# Fitting a nanobody to a mixed surface on cce_0894

A surface that mixes charged and greasy side chains sets a binder a difficult problem. Covering the greasy parts is favorable, but it can also strip water from nearby charges, which then need new partners. This site on cce_0894, a probable transcriptional regulatory protein from bacteria, is such a surface: tryptophans and methionines lie among glutamates and an arginine.

Target sequence: MAGHSKWANIKRQKERVDAKKGKTFAQLSRAIIVAAKHGIPDPAGNFQLRTAIEKAKAAGIPNDNIERAIAKGAGTYENDDTVYEEIRYEGYGVGGVAILIEAFTDNRNRTAADLRSAFNKNGGNLGETGCVSWMFEQKGVVRIEGNIDENALLEASMEGEADSYELYEEDDDQAAEVFTEMTNLDTLSQTLNDKNFNVTEVELRWIPNNLIYIENDEQAKSIIKLIEALESLDDVQNVTTNFEMADELMLLTVES

Starting nanobody: QVQLVESGGGLVQAGGSLRLSCAASGSYDNGIATGWYRQAPGKQRELVAAINTRDQTMYADSVKGRFTISRDNAKNTVYLQMNSLKPGDTAVYYCNLRVDDWFITINYWGQGTQVTVSS

This is the structural model for those sequences.
Amino acid sequence: MAGHSKWANIKRQKERVDAKKGKTFAQLSRAIIVAAKHGIPDPAGNFQLRTAIEKAKAAGIPNDNIERAIAKGAGTYENDDTVYEEIRYEGYGVGGVAILIEAFTDNRNRTAADLRSAFNKNGGNLGETGCVSWMFEQKGVVRIEGNIDENALLEASMEGEADSYELYEEDDDQAAEVFTEMTNLDTLSQTLNDKNFNVTEVELRWIPNNLIYIENDEQAKSIIKLIEALESLDDVQNVTTNFEMADELMLLTVES
Amino acid sequence: QVQLVESGGGLVQAGGSLRLSCAASGSYDNGIATGWYRQAPGKQRELVAAINTRDQTMYADSVKGRFTISRDNAKNTVYLQMNSLKPGDTAVYYCNLRVDDWFITINYWGQGTQVTVSS
């Protein structure tokens, strides 16, 4: 389906269940700081903060570290002059694959240099702002888990003014993702919670309008290496692409 | 404030052609693309075609080779030429303007124009 890469879905599922394939402690801590900065610094009233905290706990970050990250985001942590800036970087991988990078950085020069190096080493080019973002739509996404009645989900999604939903079966559990306009995200999340769905994540996500299918094994490996290099950087929070590969290649490369 | 005004929709027989227009009024900083989306009854809204500020274009697979997006900067208008129309192209077509606001994008939408393709 356009906009919903099989490769990207599998990658997100693996990152959820395997801490070594997920984000670093630095990346997870920054996500908490930014969520606390942009909303109420209390997880009871801030779904994005609650999601960031749960991911940090799942990765083993101690509660004291989490509390300090919340305090930094709220502006109540006295011994830290570090100010993170939210910046979007854009570029191309081999085969014309579009790449969006969401960064939280305290040093633009370091971040730009690290990104340029990762792109150059893997056959890509860091581009100018706007060069690929037009190929994606930014959507609100609410993830729910548990025993899901699809008829009830459809009714709740319509009431919450969602654009669409997708059902998944993951590790013997059911899950769904419900998509909506960014400005409706909080409303949708509340509607699903009020209907007793188990809301586990609330986020903004870039959804590609079209996919670039890569059939060449060397190009697919180069794209994957590029994505992994970018994601390993502490300054980088998320990497989004319009990359997709043939099913045969997916079995050989996704297992890495 | 930005307003988008669509025109050119209507009823057409399969195999026919139709040209949609979208005139934008007002000014904005950091425009990155304009385009057309469509929504059929009971289906999700989908991108049909987009054109960025450098005249690079993108099309849904279902319309490639049949539809052409173009822009007239003097008139501040974006066009969608729809050829070889099929009943499956029946939908409300929406004009979209995407503006980059640093970290996020903002979308402006027209009111939509109905296109109906009869067999």

All structures and binding effects described here come from computation, with nothing measured in the lab. Residues are numbered sequentially along each chain, not by an antibody scheme.

At the start, the nanobody's CDR1 and CDR2 loops gather around the target's Trp134, on a helix. CDR3 reaches across target strands bearing Arg88, Gln138 and Trp206, and several framework residues also touch the target. Each round makes one edit to the working design, the best sequence so far.

## Round 1: Phe103→Leu

Phe103→Leu, in CDR3, ranks about the same as the starting design. Leucine rests against the target's Glu86 and Ile87 just as phenylalanine does, which suggests that a smaller hydrophobic side chain can cover this stretch of strand. The working design keeps Phe103.

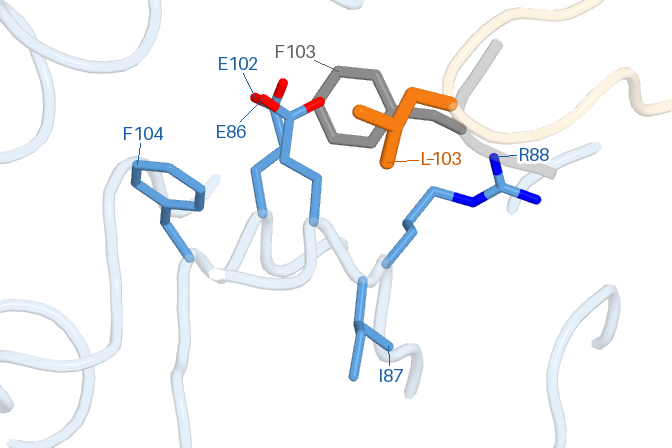
Phe103→Leu, with the old side chain in gray, the new one in orange, and target residues including Glu86, Ile87 and Arg88 in blue. In every panel, a dashed line is a polar contact in that particular model; some don't hold up in repeat predictions, and the text doesn't count them.

## Round 2: Ile104→Tyr

Ile104→Tyr, one position along CDR3, is predicted to improve binding. Isoleucine lies against the target's Gln138 and Met182. Tyrosine keeps the Met182 contact, reaches target Leu204, and hydrogen-bonds to target His38 and Glu86. Nearby, the binder's Phe103 gains contact with target Phe104, while its Arg98 loses a hydrogen bond to the backbone of target Trp134.

A flat ring with a polar edge plausibly suits a hydrophobic patch bordered by polar groups. Tyr104 is carried forward.

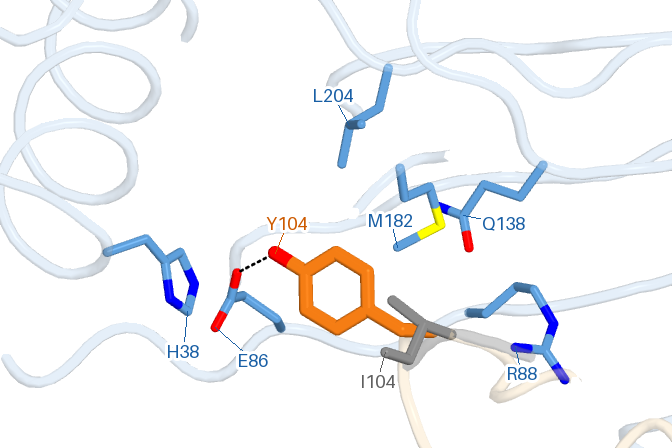
Ile104→Tyr among target residues including His38, Glu86, Met182 and Leu204.

## Round 3: Arg54→Gly

In CDR2, Arg54→Gly leaves the ranking essentially unchanged. Arginine forms a salt bridge with the target's Glu128, whereas glycine makes no consistent contact. The binder's Ala33 also replaces its Ile32 against target Trp134. The salt bridge may be worth little, as is common when water competes for both charges. Arg54 stays.

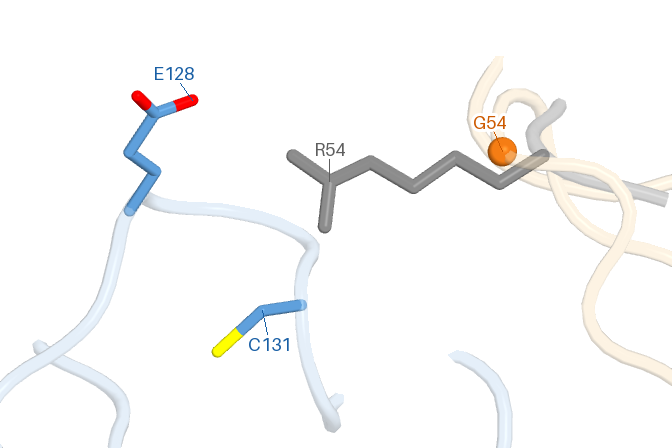
Arg54→Gly near the target's Glu128 and Cys131.

## Round 4: Asp100→Tyr

The CDR3 edit Asp100→Tyr ranks level with the working design. Aspartate's salt bridge to target Arg88 gives way to a tyrosine that lies along that arginine and hydrogen-bonds to it and to target Ser133.

Neighboring contacts shift too. The binder's Arg98 regains its bond to the backbone of target Trp134, for example, while its Trp102 meets target His38 but loses a backbone hydrogen bond with Arg88. Gains and losses may cancel, and Asp100 remains.

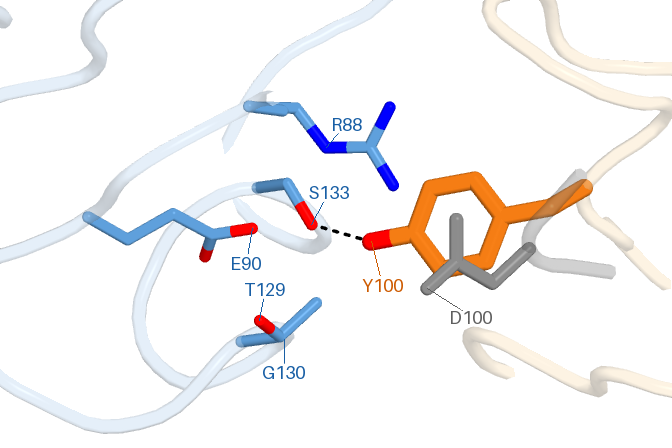
Asp100→Tyr beside target residues including Arg88, Glu90 and Ser133.

## Round 5: Ala50→Gly

Ala50→Gly, in CDR2, ranks worse. Either residue only grazes the target's Trp134, but with glycine the binder's Ile32 loses its contact with that ring. Alanine's methyl group may help shape the surface around the tryptophan, or glycine may make the backbone too flexible. The edit is dropped.

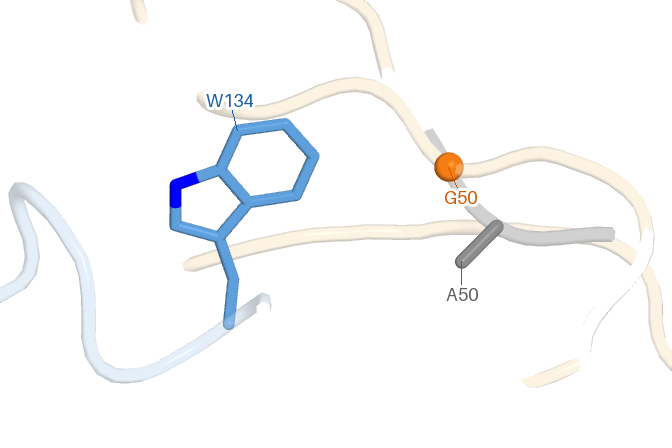
Ala50→Gly next to the target's Trp134.

## Round 6: Thr57→Met

Predicted binding holds steady with Thr57→Met, also in CDR2. Both side chains sit at the fringe of target Trp134, so methionine's extra length finds no substantial new contact. The binder's Arg98 picks up a hydrogen bond to the backbone of target Ser133, without evident benefit. The working design retains Thr57.

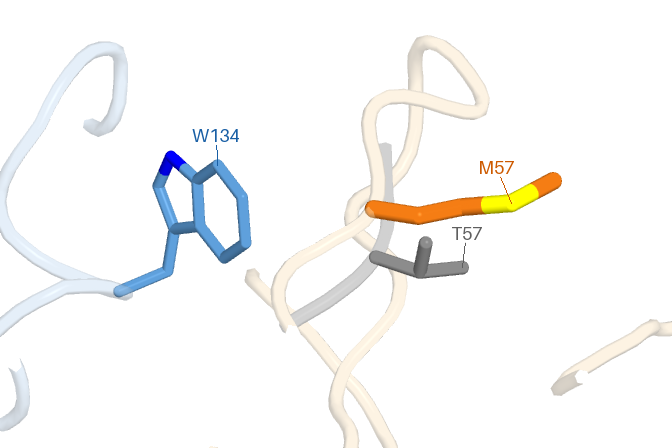
Thr57→Met, shown with target Trp134.

## Round 7: Phe103→Glu

Phe103→Glu is predicted to impair binding severely. In the working design, Phe103 nestles against the target's Glu86, Ile87, Glu102 and Phe104 and makes a backbone hydrogen bond with target Arg88. With glutamate, the nanobody cannot be placed reliably, so there are no new contacts to read.

A likely cause is that a negative charge replaces a greasy group right beside the target's own glutamates. Since leucine is tolerated, hydrophobicity seems to matter more here than the ring. Phe103 stays.

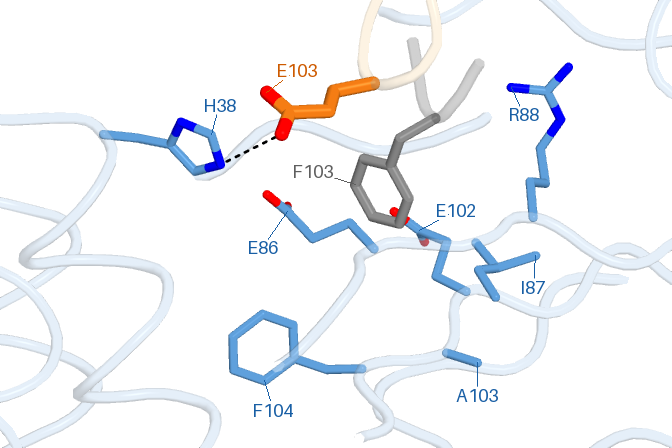
Phe103→Glu amid target residues including Glu86, Ile87, Glu102 and Phe104.

## Round 8: Trp102→Tyr

With Trp102→Tyr in CDR3, the design ranks better. Both residues make a backbone hydrogen bond with target Arg88, and the differences lie elsewhere. The binder's Tyr104 gains its own backbone bond to Arg88, its Ile32 touches target Gly130, and its Arg98 bonds to the backbone of target Ser133. A backbone hydrogen bond between binder Thr105 and target Gln138 disappears.

The smaller ring may let CDR3 settle more comfortably along the target strand. Tyr102 joins the working design.

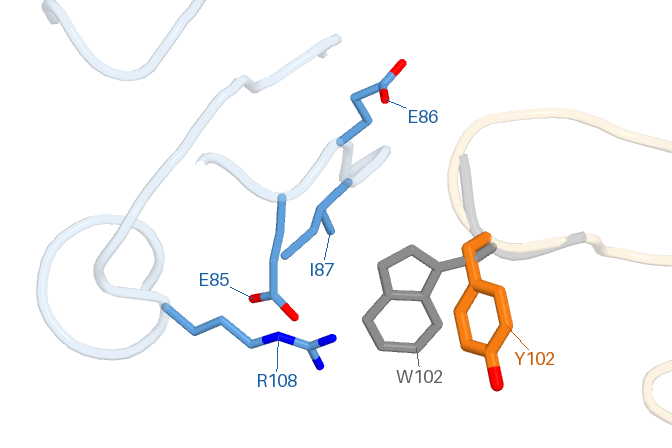
Trp102→Tyr near the target's Glu85, Glu86, Ile87 and Arg108.

## Round 9: Arg98→Trp

Arg98→Trp, near the start of CDR3, ranks far worse. Arginine forms a salt bridge with the target's Glu137 and hydrogen-bonds to the target backbone at Ser133 and Phe136. Tryptophan merely brushes target Trp134 and Phe136. A bulky, neutral ring cannot balance the glutamate's charge and may fit this polar spot poorly. The edit is discarded.

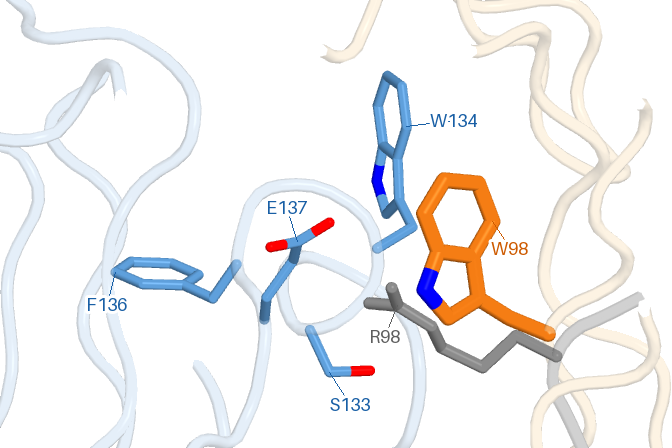
Arg98→Trp with the target's Ser133, Trp134, Phe136 and Glu137.

## Round 10: Asn52→Tyr

Asn52→Tyr, in CDR2, is predicted to diminish binding sharply. Asparagine sits against target Trp134, while the tyrosine variant yields no trustworthy model of the complex. There may be too little room for a large ring beside the tryptophan, though no contacts are available to confirm it. Asn52 is kept.

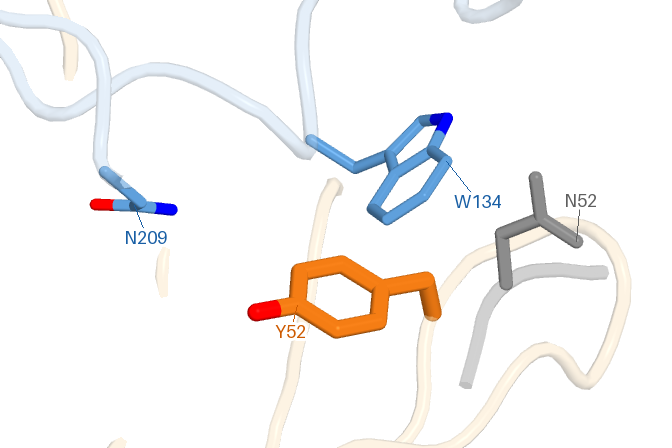
Asn52→Tyr beside the target's Trp134 and Asn209.

## Round 11: Asp100→Glu

Asp100→Glu ranks worse than the working design. The salt bridge with target Arg88 survives, but the longer side chain puts its charge close to target Glu90, and the binder's Tyr104 loses its backbone hydrogen bond with Arg88.

Length alone is an unlikely explanation, because the larger, neutral tyrosine is tolerated in round 4. Extending a negative charge toward another acid is the more plausible cost. Asp100 stays.

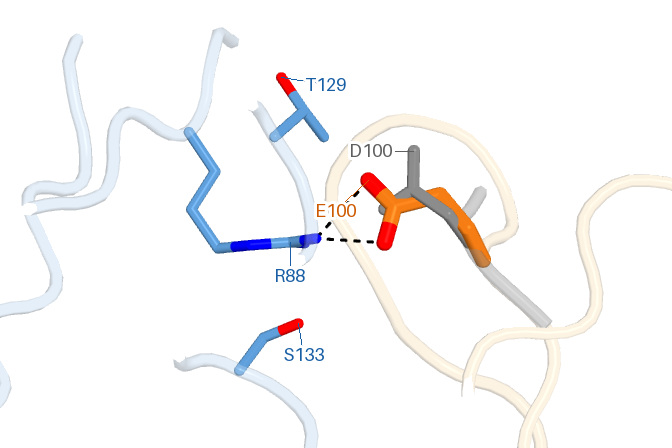
Asp100→Glu with the target's Arg88, Thr129 and Ser133.

## Round 12: Arg98→Lys

Arg98→Lys is predicted to boost binding. Lysine keeps the salt bridge with target Glu137 and gives up arginine's hydrogen bonds to the target backbone at Ser133 and Phe136.

Taken with the tryptophan result, this suggests that positive charge is what counts here. The contacts do not explain why lysine outranks arginine. The working design takes on Lys98.

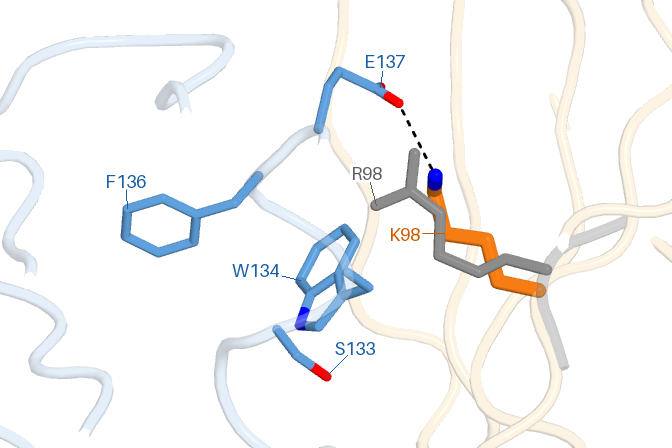
Arg98→Lys alongside target Ser133, Trp134, Phe136 and Glu137.

## Round 13: Tyr104→His

Tyr104→His makes no appreciable difference to the ranking. At this stage tyrosine leans on target Leu204 and no longer shows the side-chain hydrogen bonds of round 2. Histidine instead contacts the target's Gln138 and Met182, hydrogen-bonding to the glutamine. Both keep the backbone bond with target Arg88, so either polar ring appears to serve. Tyr104 remains.

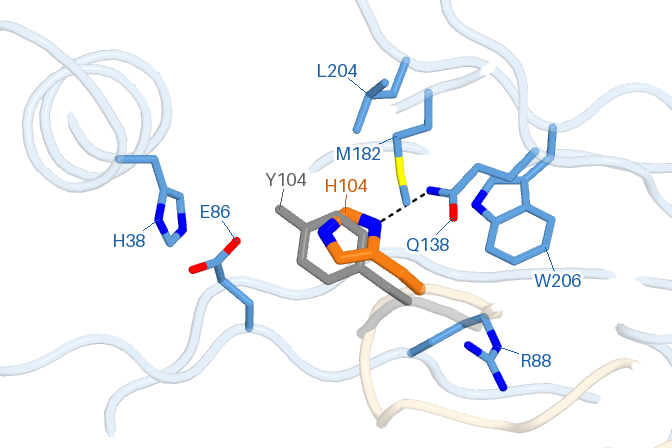
Tyr104→His among target residues including Arg88, Gln138, Met182 and Leu204.

## Round 14: Tyr102→Phe

After Tyr102→Phe, the design ranks about the same. Backbone hydrogen bonding with target Arg88 persists without the hydroxyl. This fits the idea that the gain in round 8 comes from a ring smaller than tryptophan's. The working design keeps Tyr102.

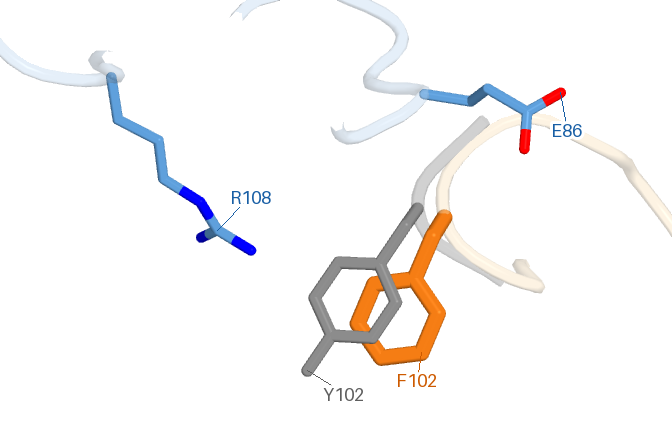
Tyr102→Phe near the target's Glu86 and Arg108.

## Round 15: Asn52→Leu

Asn52→Leu ranks far worse. Where asparagine lies against target Trp134, leucine leaves the nanobody with no dependable placement. Leucine is much closer to asparagine in size than tyrosine is, so bulk may be only part of the story. Both edits remove a small polar amide, which may support the shape of CDR2. Asn52 stays.

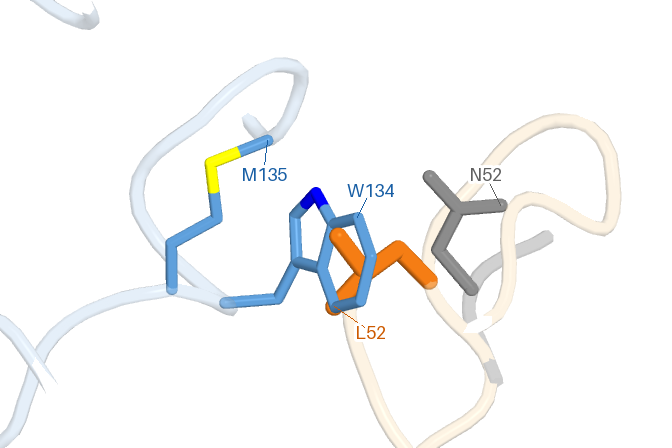
Asn52→Leu, with the variant laid onto the earlier design's pose beside target Trp134 and Met135.

## Round 16: Thr105→Val

In CDR3, Thr105→Val is predicted to improve binding. Both residues rest against the target's Trp206, and no change in contacts accounts for the gain. Valine has nearly the same shape as threonine, with a methyl in place of the hydroxyl, so it may be cheaper to bury against an aromatic ring. Val105 is carried forward.

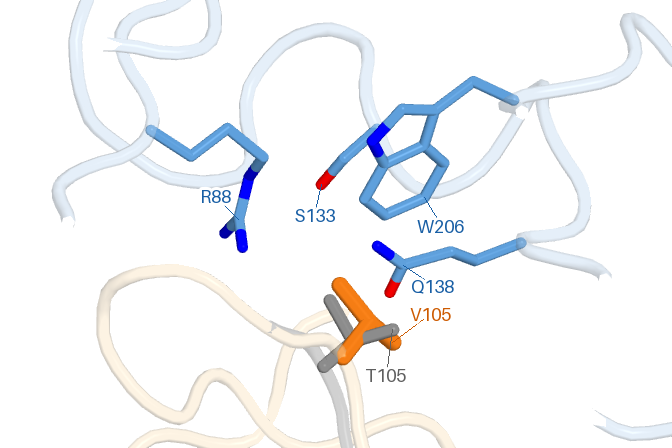
Thr105→Val with target residues including Gln138 and Trp206.

## Round 17: Tyr104→Arg

Tyr104→Arg is predicted to diminish binding greatly. Tyrosine lies against the target's Met182 and Leu204 and makes a backbone hydrogen bond with target Arg88. Arginine only skims target Arg88, Gln138 and Met182.

The losses spread through CDR3: Asp100 parts from target Thr129, Tyr102 loses a backbone bond with target Arg88, and Phe103 leaves target Phe104. A flexible positive side chain probably covers the patch less well than a tyrosine or histidine ring, and the target's arginine may repel it. Tyr104 stays.

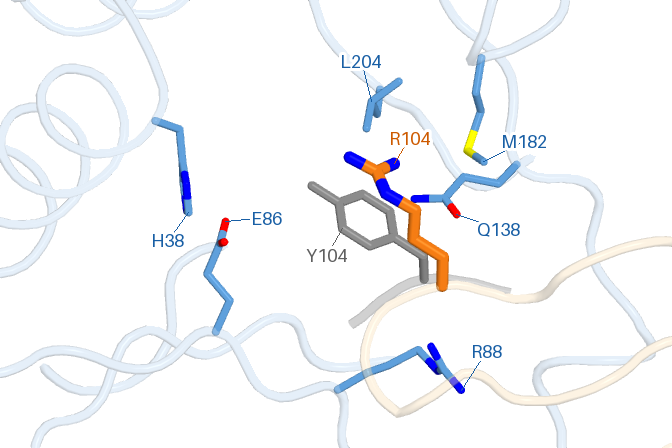
Tyr104→Arg among target residues including Arg88, Gln138, Met182 and Leu204.

## The final design

The best design is the one from round 16, carrying Arg98→Lys, Trp102→Tyr, Ile104→Tyr and Thr105→Val, all in CDR3. It ranks far better than the start, and its interface is predicted with confidence.

Final nanobody: QVQLVESGGGLVQAGGSLRLSCAASGSYDNGIATGWYRQAPGKQRELVAAINTRDQTMYADSVKGRFTISRDNAKNTVYLQMNSLKPGDTAVYYCNLKVDDYFYVINYWGQGTQVTVSS

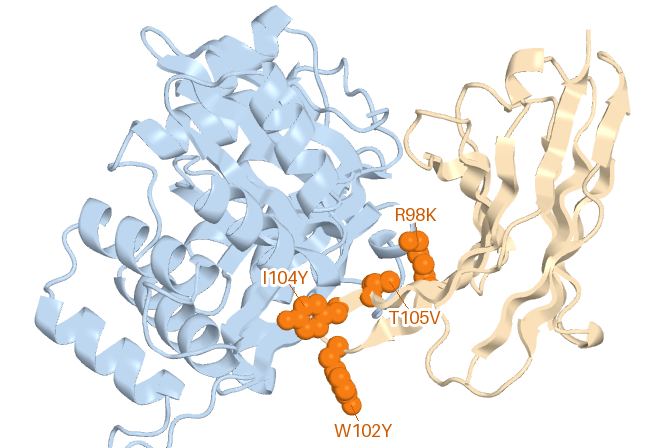
The whole final complex, with the target in pale blue, the binder in pale orange, and side chains that differ from the start as orange spheres.

## What this target wants from a binder

The predictions favor a CDR3 whose backbone hydrogen-bonds with target Arg88 along binder positions 102 to 104. Position 102 does best with a single ring, tyrosine or phenylalanine. Position 103 suits a hydrophobic side chain such as phenylalanine or leucine. Position 104 prefers tyrosine or histidine near target Met182, and position 105 prefers valine to threonine against target Trp206.

Charge is favored at binder position 98, where lysine pairs with target Glu137. The salt bridges from binder positions 54 and 100 appear dispensable. Around target Trp134, the predictions favor keeping the binder's compact Ala50 and Asn52, while position 57 accepts methionine. Binder Ile32, Tyr37 and Met58 also line the interface, but their preferences are untested.

The changes to avoid in the binder, by these predictions, are glutamate at 103, arginine at 104, tryptophan at 98, and leucine or tyrosine at 52. Glycine at 50 and glutamate at 100 carry smaller but clear penalties.